# Side-chain changes in a nanobody designed against a probable Fe(2+)-trafficking protein

The target was a probable Fe(2+)-trafficking protein from Psittacicella.

Target sequence: MTRMVFCQYLNKEAPGLPAQFYPGEIGKRIFENISAEAWAIWLKKQTMLVNEHHYNLMNLEHRKILEQAMVDFLFNGKDVTVKGYVAPEKEEQEQEQGEGRFKAL

Starting nanobody, numbered sequentially along the chain: QVQLVESGGGLVQAGGSLRLSCAASGRTSSLDATGWFRQAPGKERESVAAINLRLGLLHYADSVKGRFTISRDNSKNTVYLQMNSLKPEDTAVYYCAAFTIQEGRTPSLKFYWGQGTQVTVSS

The two are predicted to dock like this:
Amino acid sequence: MTRMVFCQYLNKEAPGLPAQFYPGEIGKRIFENISAEAWAIWLKKQTMLVNEHHYNLMNLEHRKILEQAMVDFLFNGKDVTVKGYVAPEKEEQEQEQGEGRFKAL
Amino acid sequence: QVQLVESGGGLVQAGGSLRLSCAASGRTSSLDATGWFRQAPGKERESVAAINLRLGLLHYADSVKGRFTISRDNSKNTVYLQMNSLKPEDTAVYYCAAFTIQEGRTPSLKFYWGQGTQVTVSS
Repeated sequence: MTRMVFCQYLNKEAPGLPAQFYPGEIGKRIFENISAEAWAIWLKKQTMLVNEHHYNLMNLEHRKILEQAMVDFLFNGKDVTVKGYVAPEKEEQEQEQGEGRFKAL
Repeated sequence: QVQLVESGGGLVQAGGSLRLSCAASGRTSSLDATGWFRQAPGKERESVAAINLRLGLLHYADSVKGRFTISRDNSKNTVYLQMNSLKPEDTAVYYCAAFTIQEGRTPSLKFYWGQGTQVTVSS
């Protein structure tokens, strides 16, 4: 059965994710408010960001940058491009920090 | 296309343990996430645990946190769910699931599901 959500990225009803695939409160927010289509678009951009900036996923600061980029892209209307994206460090203190930080495998 | 096959279910006494396995075959190199879901009779299917394969991030449902552990082998073709301290409310059919991004003008997700394996926890 396909769950429908009102996707905040697409601004319409669309099929949602079948599960929470990102941990913590941010992950719950995504599960409840982001469609599978929007999630797929973000995953493609995440791969481009990681490749362009050579992010190291064992580096906590790099993970924080990617997490902020994800939130900005999905919820805050910011266009995230592979070239030139820079973490909004000054805006970080005004946003809720997620609980349940990721563990490396 | 990807095929998923669960195994390891069965009957166990409360407080016991089981380990579920999910073997993936086919075009598995493109998978973005995999995880475990469960469905008890008369209830909605719910997420149990998931691995984000690209970032190596784990998520657990609150009801199983601390008791269940999701893991994968070196080949990333088999995912496990170690279930400890089992309770009667864990009784359900457990499903393995995975997804990948399908390319196109607008990327979309393709989901793959296993057939399910029954877990029954007696009191």

All structures and outcomes were computed rather than measured, each effect coming from a comparison of predicted interfaces.

## Step 1. Positions 101 and 107

Two CDR3 changes were made: isoleucine 101 to tyrosine and proline 107 to valine. Ile101 had rested on target Leu43, and Pro107 on Ala40 and Ile41 of the same helix. In simulations, the variant was predicted to bind less favorably than the running best, the starting design. No reliable pose emerged, leaving the cause unclear.

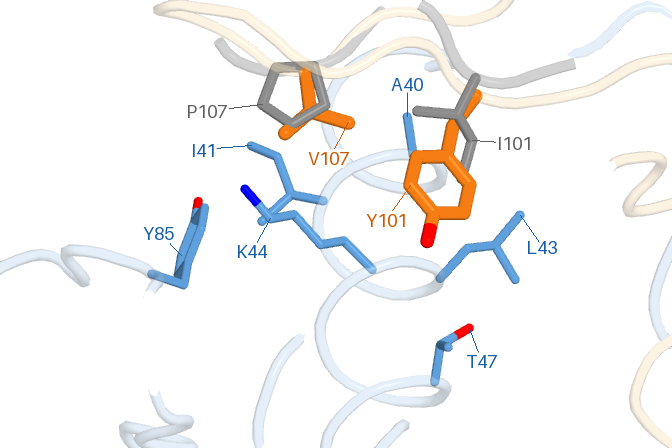
Tyr101 and Val107 near target Ala40, Ile41, Leu43 and Lys44, with old side chains gray, new ones orange and target residues blue. Throughout, dashed lines are the polar contacts of just the one model drawn; some don't hold up in repeat predictions, and the text doesn't count them.

## Step 2. Positions 55 and 111

This step changed leucine 55 to arginine in CDR2 and phenylalanine 111 to leucine in CDR3. Leu55 had touched target Gln46 and Leu57, with a backbone hydrogen bond to Arg63, while Phe111 lay against target Pro18 and Phe21. Predicted affinity sank far below that of the running best. The pose was uncertain, but a positive charge near target Arg63 may have been unfavorable.

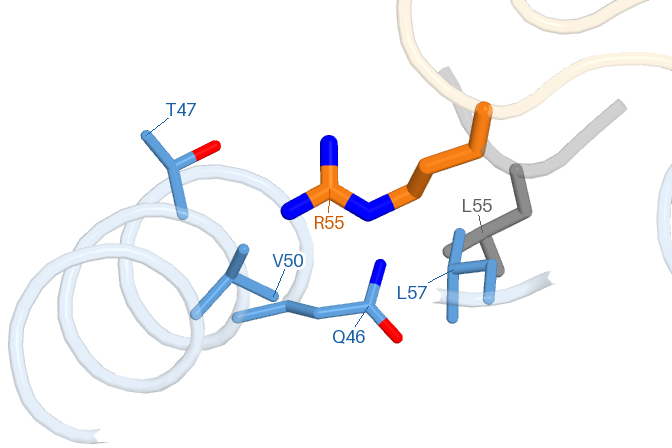
Leucine 55 to arginine, beside target Gln46, Thr47, Val50 and Leu57.

## Step 3. Positions 59 and 99

The changes were histidine 59 to serine in CDR2 and phenylalanine 99 to tryptophan in CDR3. His59 had contacted target Gln20 and Pro23, and Phe99 target Phe21 and Leu43. The variant was predicted to bind about as well. In a shifted pose, Ser59 hydrogen-bonded to the Phe21 backbone and Trp99 kept only Phe21. Binder Leu55 lost its bond to target Arg63 but reached Val50, so gains and losses may have balanced.

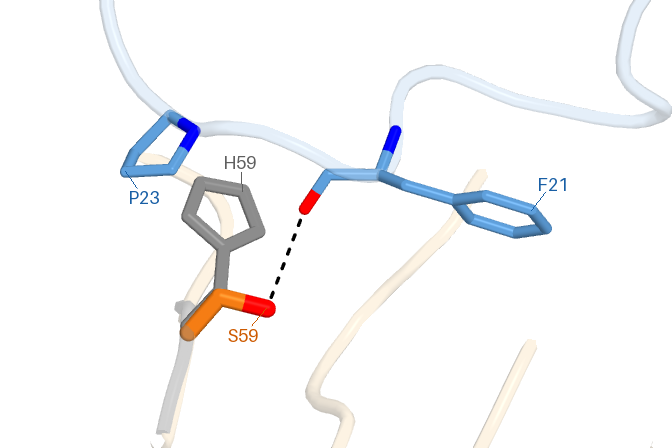
Histidine 59 to serine near target Phe21 and Pro23, with the old binder overlaid on the new pose.

## Step 4. Positions 101 and 107

Here the changes were isoleucine 101 to tyrosine and proline 107 to threonine, replacing residues that met target Leu43 and Ala40/Ile41, respectively. The computed consequence was preserved binding. Tyr101 spread across Ala40, Leu43 and Lys44, and Thr107 retained proline's partners. Only residue 107 differed from step 1, so alongside Tyr101 threonine suited this site better than valine, perhaps because its hydroxyl tolerated partial exposure.

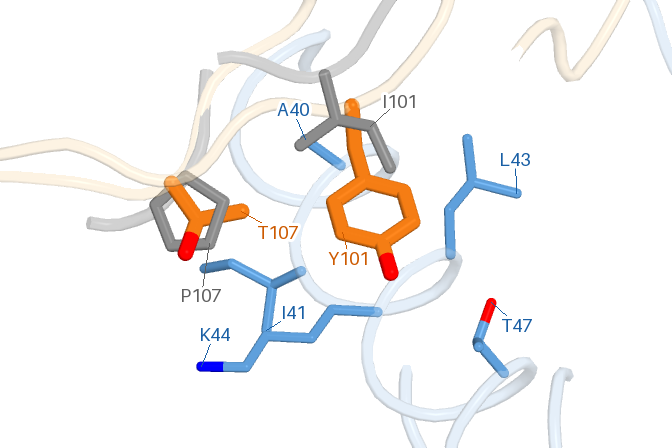
Tyr101 and Thr107 against target Ala40, Ile41, Leu43 and Lys44.

## Step 5. Positions 103 and 109

CDR3 received the changes glutamate 103 to serine and leucine 109 to arginine. Glu103 had formed a salt bridge with target Lys44, and Leu109 had covered target Ala36 and Ala40. The variant was expected to rank far below the running best as a binder. Its placement was uncertain; losing the charge pair or putting a charge against two alanines could each have been costly.

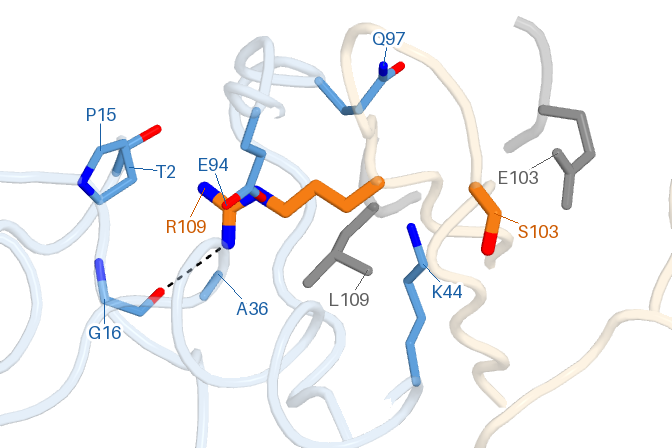
Ser103 and Arg109, shown with target residues including Ala36 and Lys44.

## Step 6. Positions 32 and 111

This step combined aspartate 32 to asparagine in CDR1 with phenylalanine 111 to leucine. Asp32 had grazed target Leu43, and Phe111 had met target Pro18 and Phe21. The modelled complex formed as favorably as that of the running best. Asn32 remained peripheral, and Leu111 kept only Pro18. That tolerance cast suspicion on Arg55 in step 2.

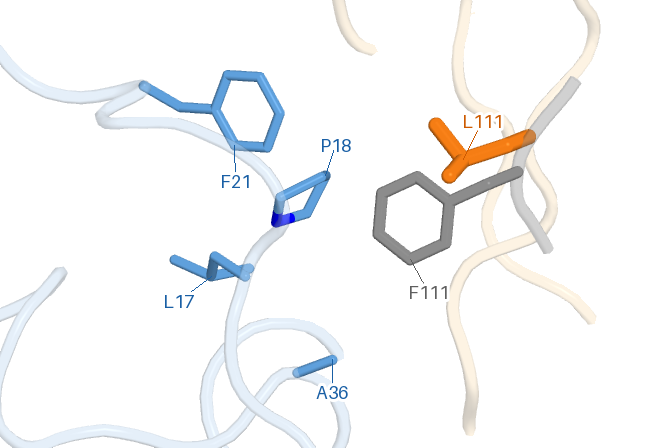
Phenylalanine 111 to leucine, near target Leu17, Pro18, Phe21 and Ala36.

## Step 7. Positions 52 and 55

In CDR2, the changes were asparagine 52 to arginine and leucine 55 to glycine. Asn52 had only brushed target Phe21, whereas Leu55 engaged target Gln46, Leu57 and Arg63. Computed affinity stayed level with the running best. The pose moved, and Arg52 reached Leu43 and hydrogen-bonded to Gln46 and Thr47. These contacts may have compensated for Gly55, which scarcely met the target.

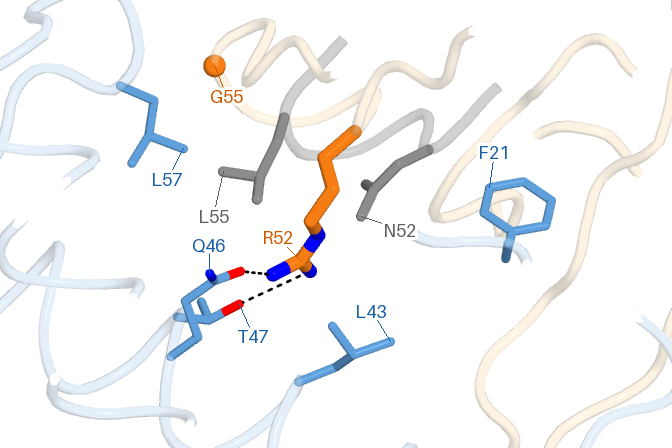
Arg52 and Gly55 near target Leu43, Gln46, Thr47 and Leu57.

## Step 8. Positions 55 and 107

The changes were leucine 55 to phenylalanine, beside target Gln46, Leu57 and Arg63, and proline 107 to arginine, over target Ala40 and Ile41. The variant was expected to bind worse. No dependable pose was obtained. Both replacements were larger and may have crowded the interface, and arginine also brought a positive charge near target Lys44.

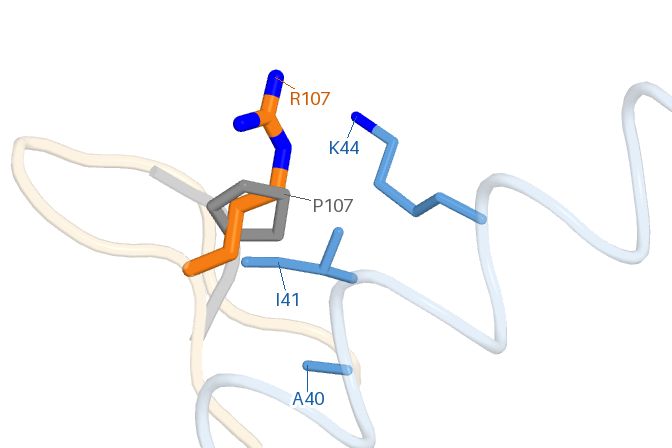
Proline 107 to arginine, beside target Ala40, Ile41 and Lys44.

## Step 9. Positions 103 and 106

This step changed glutamate 103 to threonine and threonine 106 to tyrosine in CDR3. The original residues had contacted target Lys44 and Glu37, respectively. The predicted consequence was weakened binding. The complex could not be placed with confidence. As in step 5, the salt-bridging glutamate was gone, although the bulk of Tyr106 offered another explanation.

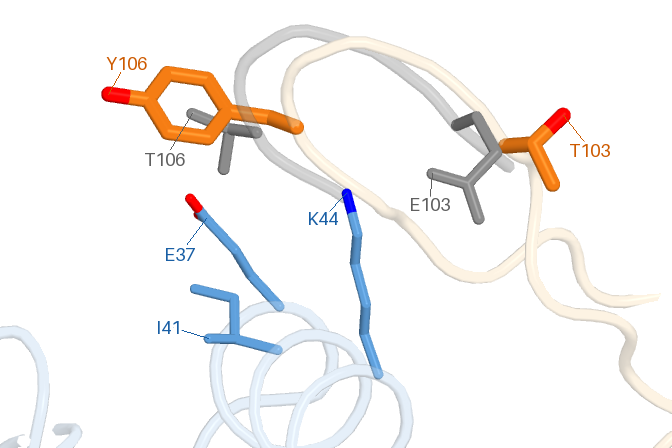
Thr103 and Tyr106 with target Glu37, Ile41 and Lys44.

## Step 10. Positions 54 and 101

The changes were arginine 54 to glutamine in CDR2, at the fringe of target Leu57, and isoleucine 101 to phenylalanine, on target Leu43. The variant was predicted to rank alongside the running best as a binder. Gln54 hydrogen-bonded to Gln46 and Phe101 lay on Ala40 and Lys44, but binder residues 99 and 101 both left Leu43, possibly cancelling those gains.

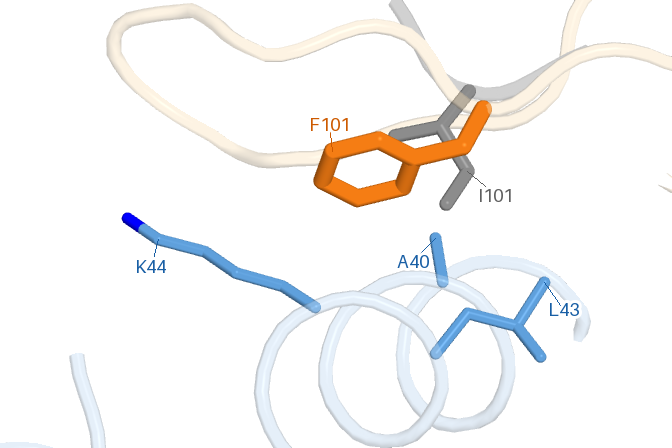
Isoleucine 101 to phenylalanine, near target Ala40, Leu43 and Lys44.

## Step 11. Positions 52 and 58

Two CDR2 changes followed: asparagine 52 to aspartate and leucine 58 to threonine. The old side chains had made only glancing contact with target Phe21 and Pro23, respectively. In simulations, the variant was predicted to bind as favorably as the running best. Although the pose shifted, Asp52 found no stable partner and Thr58 remained marginal, suggesting that neither contributed much.

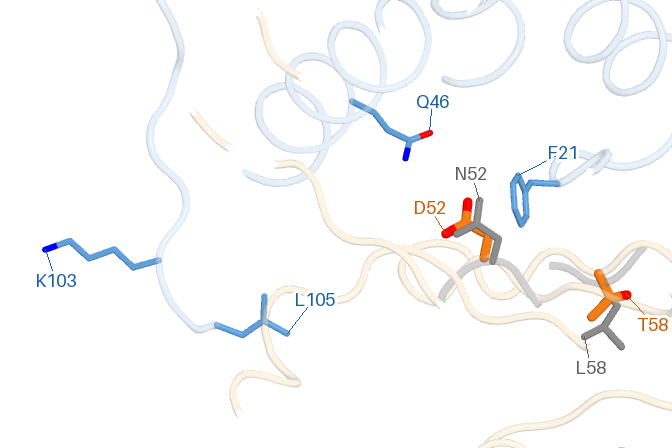
Asp52 and Thr58, shown with target residues including Phe21 and Gln46.

## Step 12. Positions 57 and 108

This step paired leucine 57 to arginine in CDR2 with serine 108 to arginine in CDR3. Binder Leu57 had rested on target Tyr22 and Pro23, while Ser108 skimmed target Ala40. Modelled affinity roughly matched that of the running best. In an altered pose, Arg57 hydrogen-bonded to Gln46 and met target Leu57, apparently exchanging one set of partners for another. Arg108 stayed peripheral.

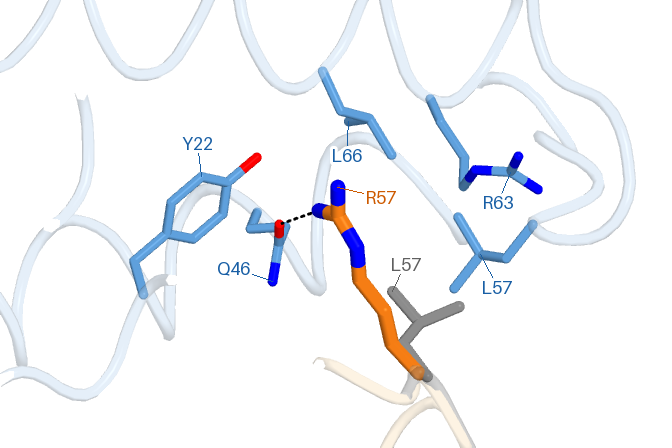
Leucine 57 to arginine near target Tyr22, Gln46, Leu57 and Arg63, with the old binder overlaid on the new pose.

## Step 13. Positions 107 and 108

The changes were proline 107 to leucine, over target Ala40 and Ile41, and serine 108 to glycine, at the edge of Ala40. The variant was predicted to bind far worse. It had no trustworthy pose, but removing proline and adding glycine could both have loosened CDR3, and leucine may have been too large.

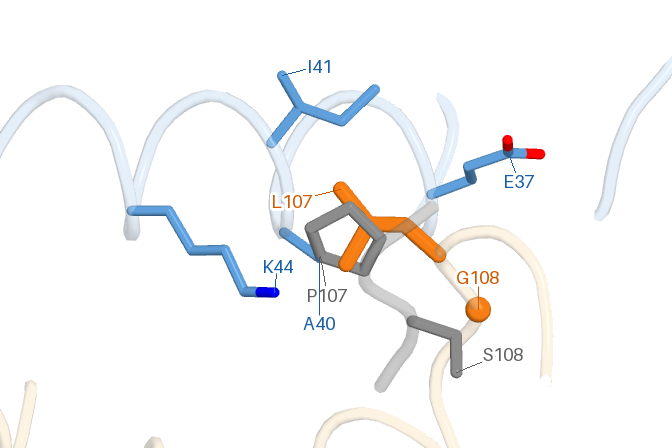
Leu107 and Gly108 near target Glu37, Ala40, Ile41 and Lys44.

## Step 14. Positions 54 and 106

This step changed arginine 54 to lysine and threonine 106 to proline. Arg54 had grazed target Leu57, and Thr106 had rested on target Glu37. The computed consequence was greatly strengthened binding, and the variant became the running best.

Lys54 remained marginal, whereas Pro106 contacted both Glu37 and Ile41. Binder framework residues Arg45 and Ser47 gained hydrogen bonds to the backbone of target Pro18 and Gln20, respectively. Consecutive prolines may have stiffened CDR3 in a shape matching the helix, although neither change was tested alone.

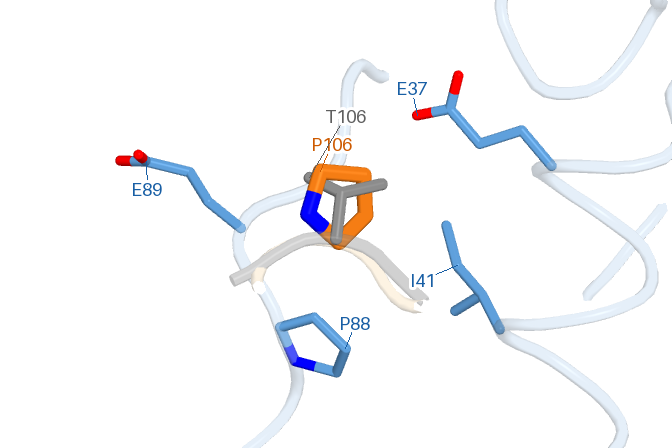
Threonine 106 to proline, beside target Glu37 and Ile41.

## Step 15. Positions 107 and 109

With Lys54 and Pro106 carried forward, the changes were proline 107 to arginine and leucine 109 to methionine. Pro107 now touched target Ala40, Ile41 and Lys44, and Leu109 target Ala36, Trp39 and Ala40. The variant was expected to rank far below the running best as a binder. Its pose was unresolved. As in step 8, Arg107 may have fitted poorly beside Lys44, though Met109 could have contributed.

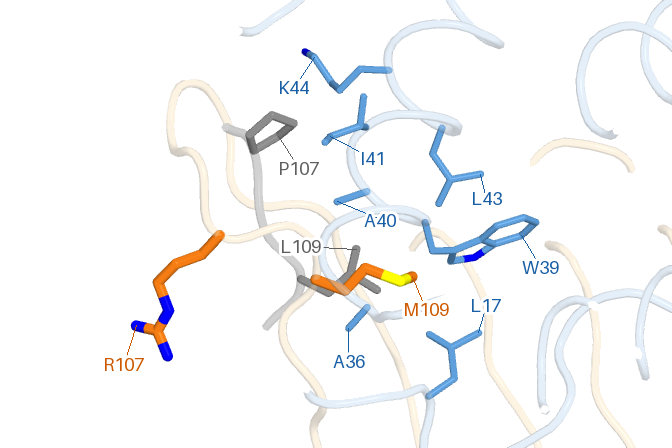
Arg107 and Met109 near target Ala36, Trp39, Ala40, Ile41 and Lys44, with the variant overlaid on the earlier design's pose.

## Step 16. Positions 101 and 106

The changes were isoleucine 101 to tryptophan, on target Leu43 and Lys44, and proline 106 to arginine, on target Glu37 and Ile41. In simulations, the variant was predicted to bind far less favorably than the running best. Trp101 added Ala40 and Arg106 formed a salt bridge with Glu37, but binder Arg45 lost its bond to target Pro18. The new contacts perhaps could not repay the loss of proline's rigidity.

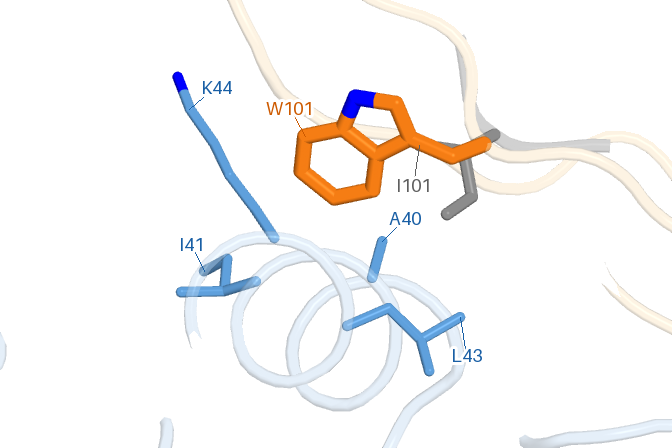
Isoleucine 101 to tryptophan, against target Ala40, Ile41, Leu43 and Lys44.

## Step 17. Positions 35 and 99

This step combined glycine 35 to isoleucine in CDR1 with phenylalanine 99 to leucine. Gly35 had scarcely reached target Phe21, while Phe99 touched both Phe21 and Leu43. Predicted affinity rose above that of the running best, which this variant replaced.

The pose shifted, with Ile35, Leu99 and framework Phe37 all meeting target Phe21. Adding bulk at 35 while trimming it at 99 plausibly made a better hydrophobic pocket for that ring, but the separate contributions were unknown.

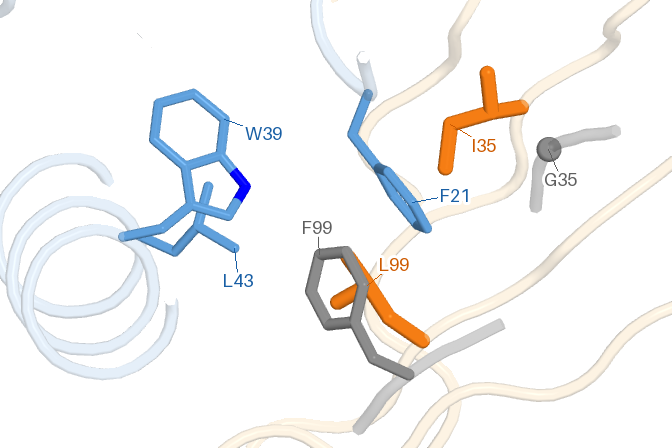
Ile35 and Leu99 with target Phe21, Trp39 and Leu43.

## Step 18. Positions 57 and 111

With Ile35 and Leu99 also retained, the changes were leucine 57 to isoleucine and phenylalanine 111 to methionine. Binder Leu57 now lay against target Leu57 and Arg63, and Phe111 against target Leu17, Pro18 and Phe21. The variant was predicted to bind far worse. In a displaced pose, Ile57 moved to Tyr22 and Pro23, and Met111 kept only Pro18. Binder Phe37 also left Phe21, suggesting that the pocket had opened.

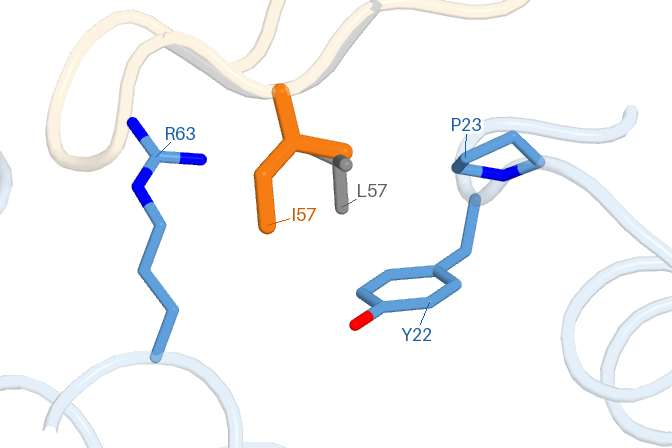
Leucine 57 to isoleucine near target Tyr22, Pro23 and Arg63, with the old binder overlaid on the new pose.

## Step 19. Positions 59 and 111

The changes were histidine 59 to methionine and phenylalanine 111 to leucine. His59 had hydrogen-bonded to target Tyr22 and touched Pro23, while Phe111 covered target Leu17, Pro18 and Phe21. The modelled consequence was weakened binding.

The pose moved, Met59 added Phe21 but lost the hydrogen bond, and Leu111 retained only Pro18. Binder Phe37 again left Phe21. Leu111 had been tolerated in step 6, so either the remodelled pocket depended more on the aromatic ring or Met59 was responsible.

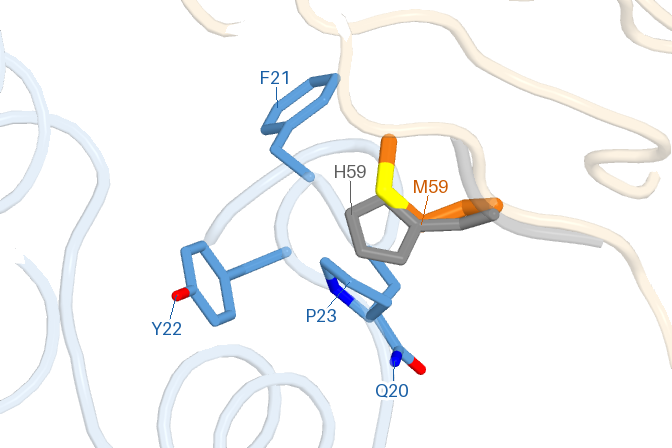
Histidine 59 to methionine near target Gln20, Phe21, Tyr22 and Pro23, with the old binder overlaid on the new pose.

## What the predictions favored

The best design came from step 17 and carried Ile35, Lys54, Leu99 and Pro106. It was predicted to bind far better than the starting nanobody, with a confidently modelled interface.

Final sequence: QVQLVESGGGLVQAGGSLRLSCAASGRTSSLDATIWFRQAPGKERESVAAINLKLGLLHYADSVKGRFTISRDNSKNTVYLQMNSLKPEDTAVYYCAALTIQEGRPPSLKFYWGQGTQVTVSS

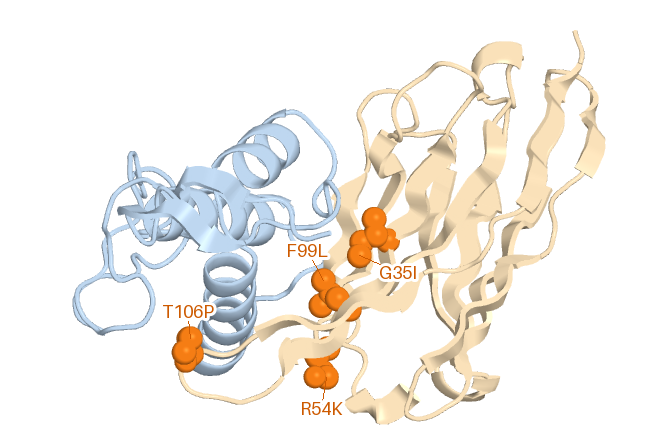
The final complex, with the target pale blue, the binder pale orange and side chains differing from the start as orange spheres.

On the target loop from Leu17 to Pro23, the predictions favored a hydrophobic enclosure for Phe21, built from aliphatic Ile35 and Leu99 and aromatic Phe37, Phe111 and Trp113 of the binder. Binder Ser47 and His59 added hydrogen bonds to the target's Gln20 backbone and Tyr22, respectively.

Along the target helix from Ala36 to Lys44, they favored compact, nonpolar CDR3 side chains, namely Ile101, Pro106, Pro107 and Leu109, with acidic Glu103 opposite Lys44. In CDR2, Leu55 covered target Gln46, Thr47 and Val50, and binder Leu57 met target Leu57 and Arg63. Aromatic replacements at 101 brought no predicted gain.

Because changes came in pairs, the cautions remained inferences. The predictions argued against bulky residues at binder positions 55, 106 and 107, arginine at 109, removal of Glu103, and loss of the ring at 111 once the Phe21 pocket had been reshaped.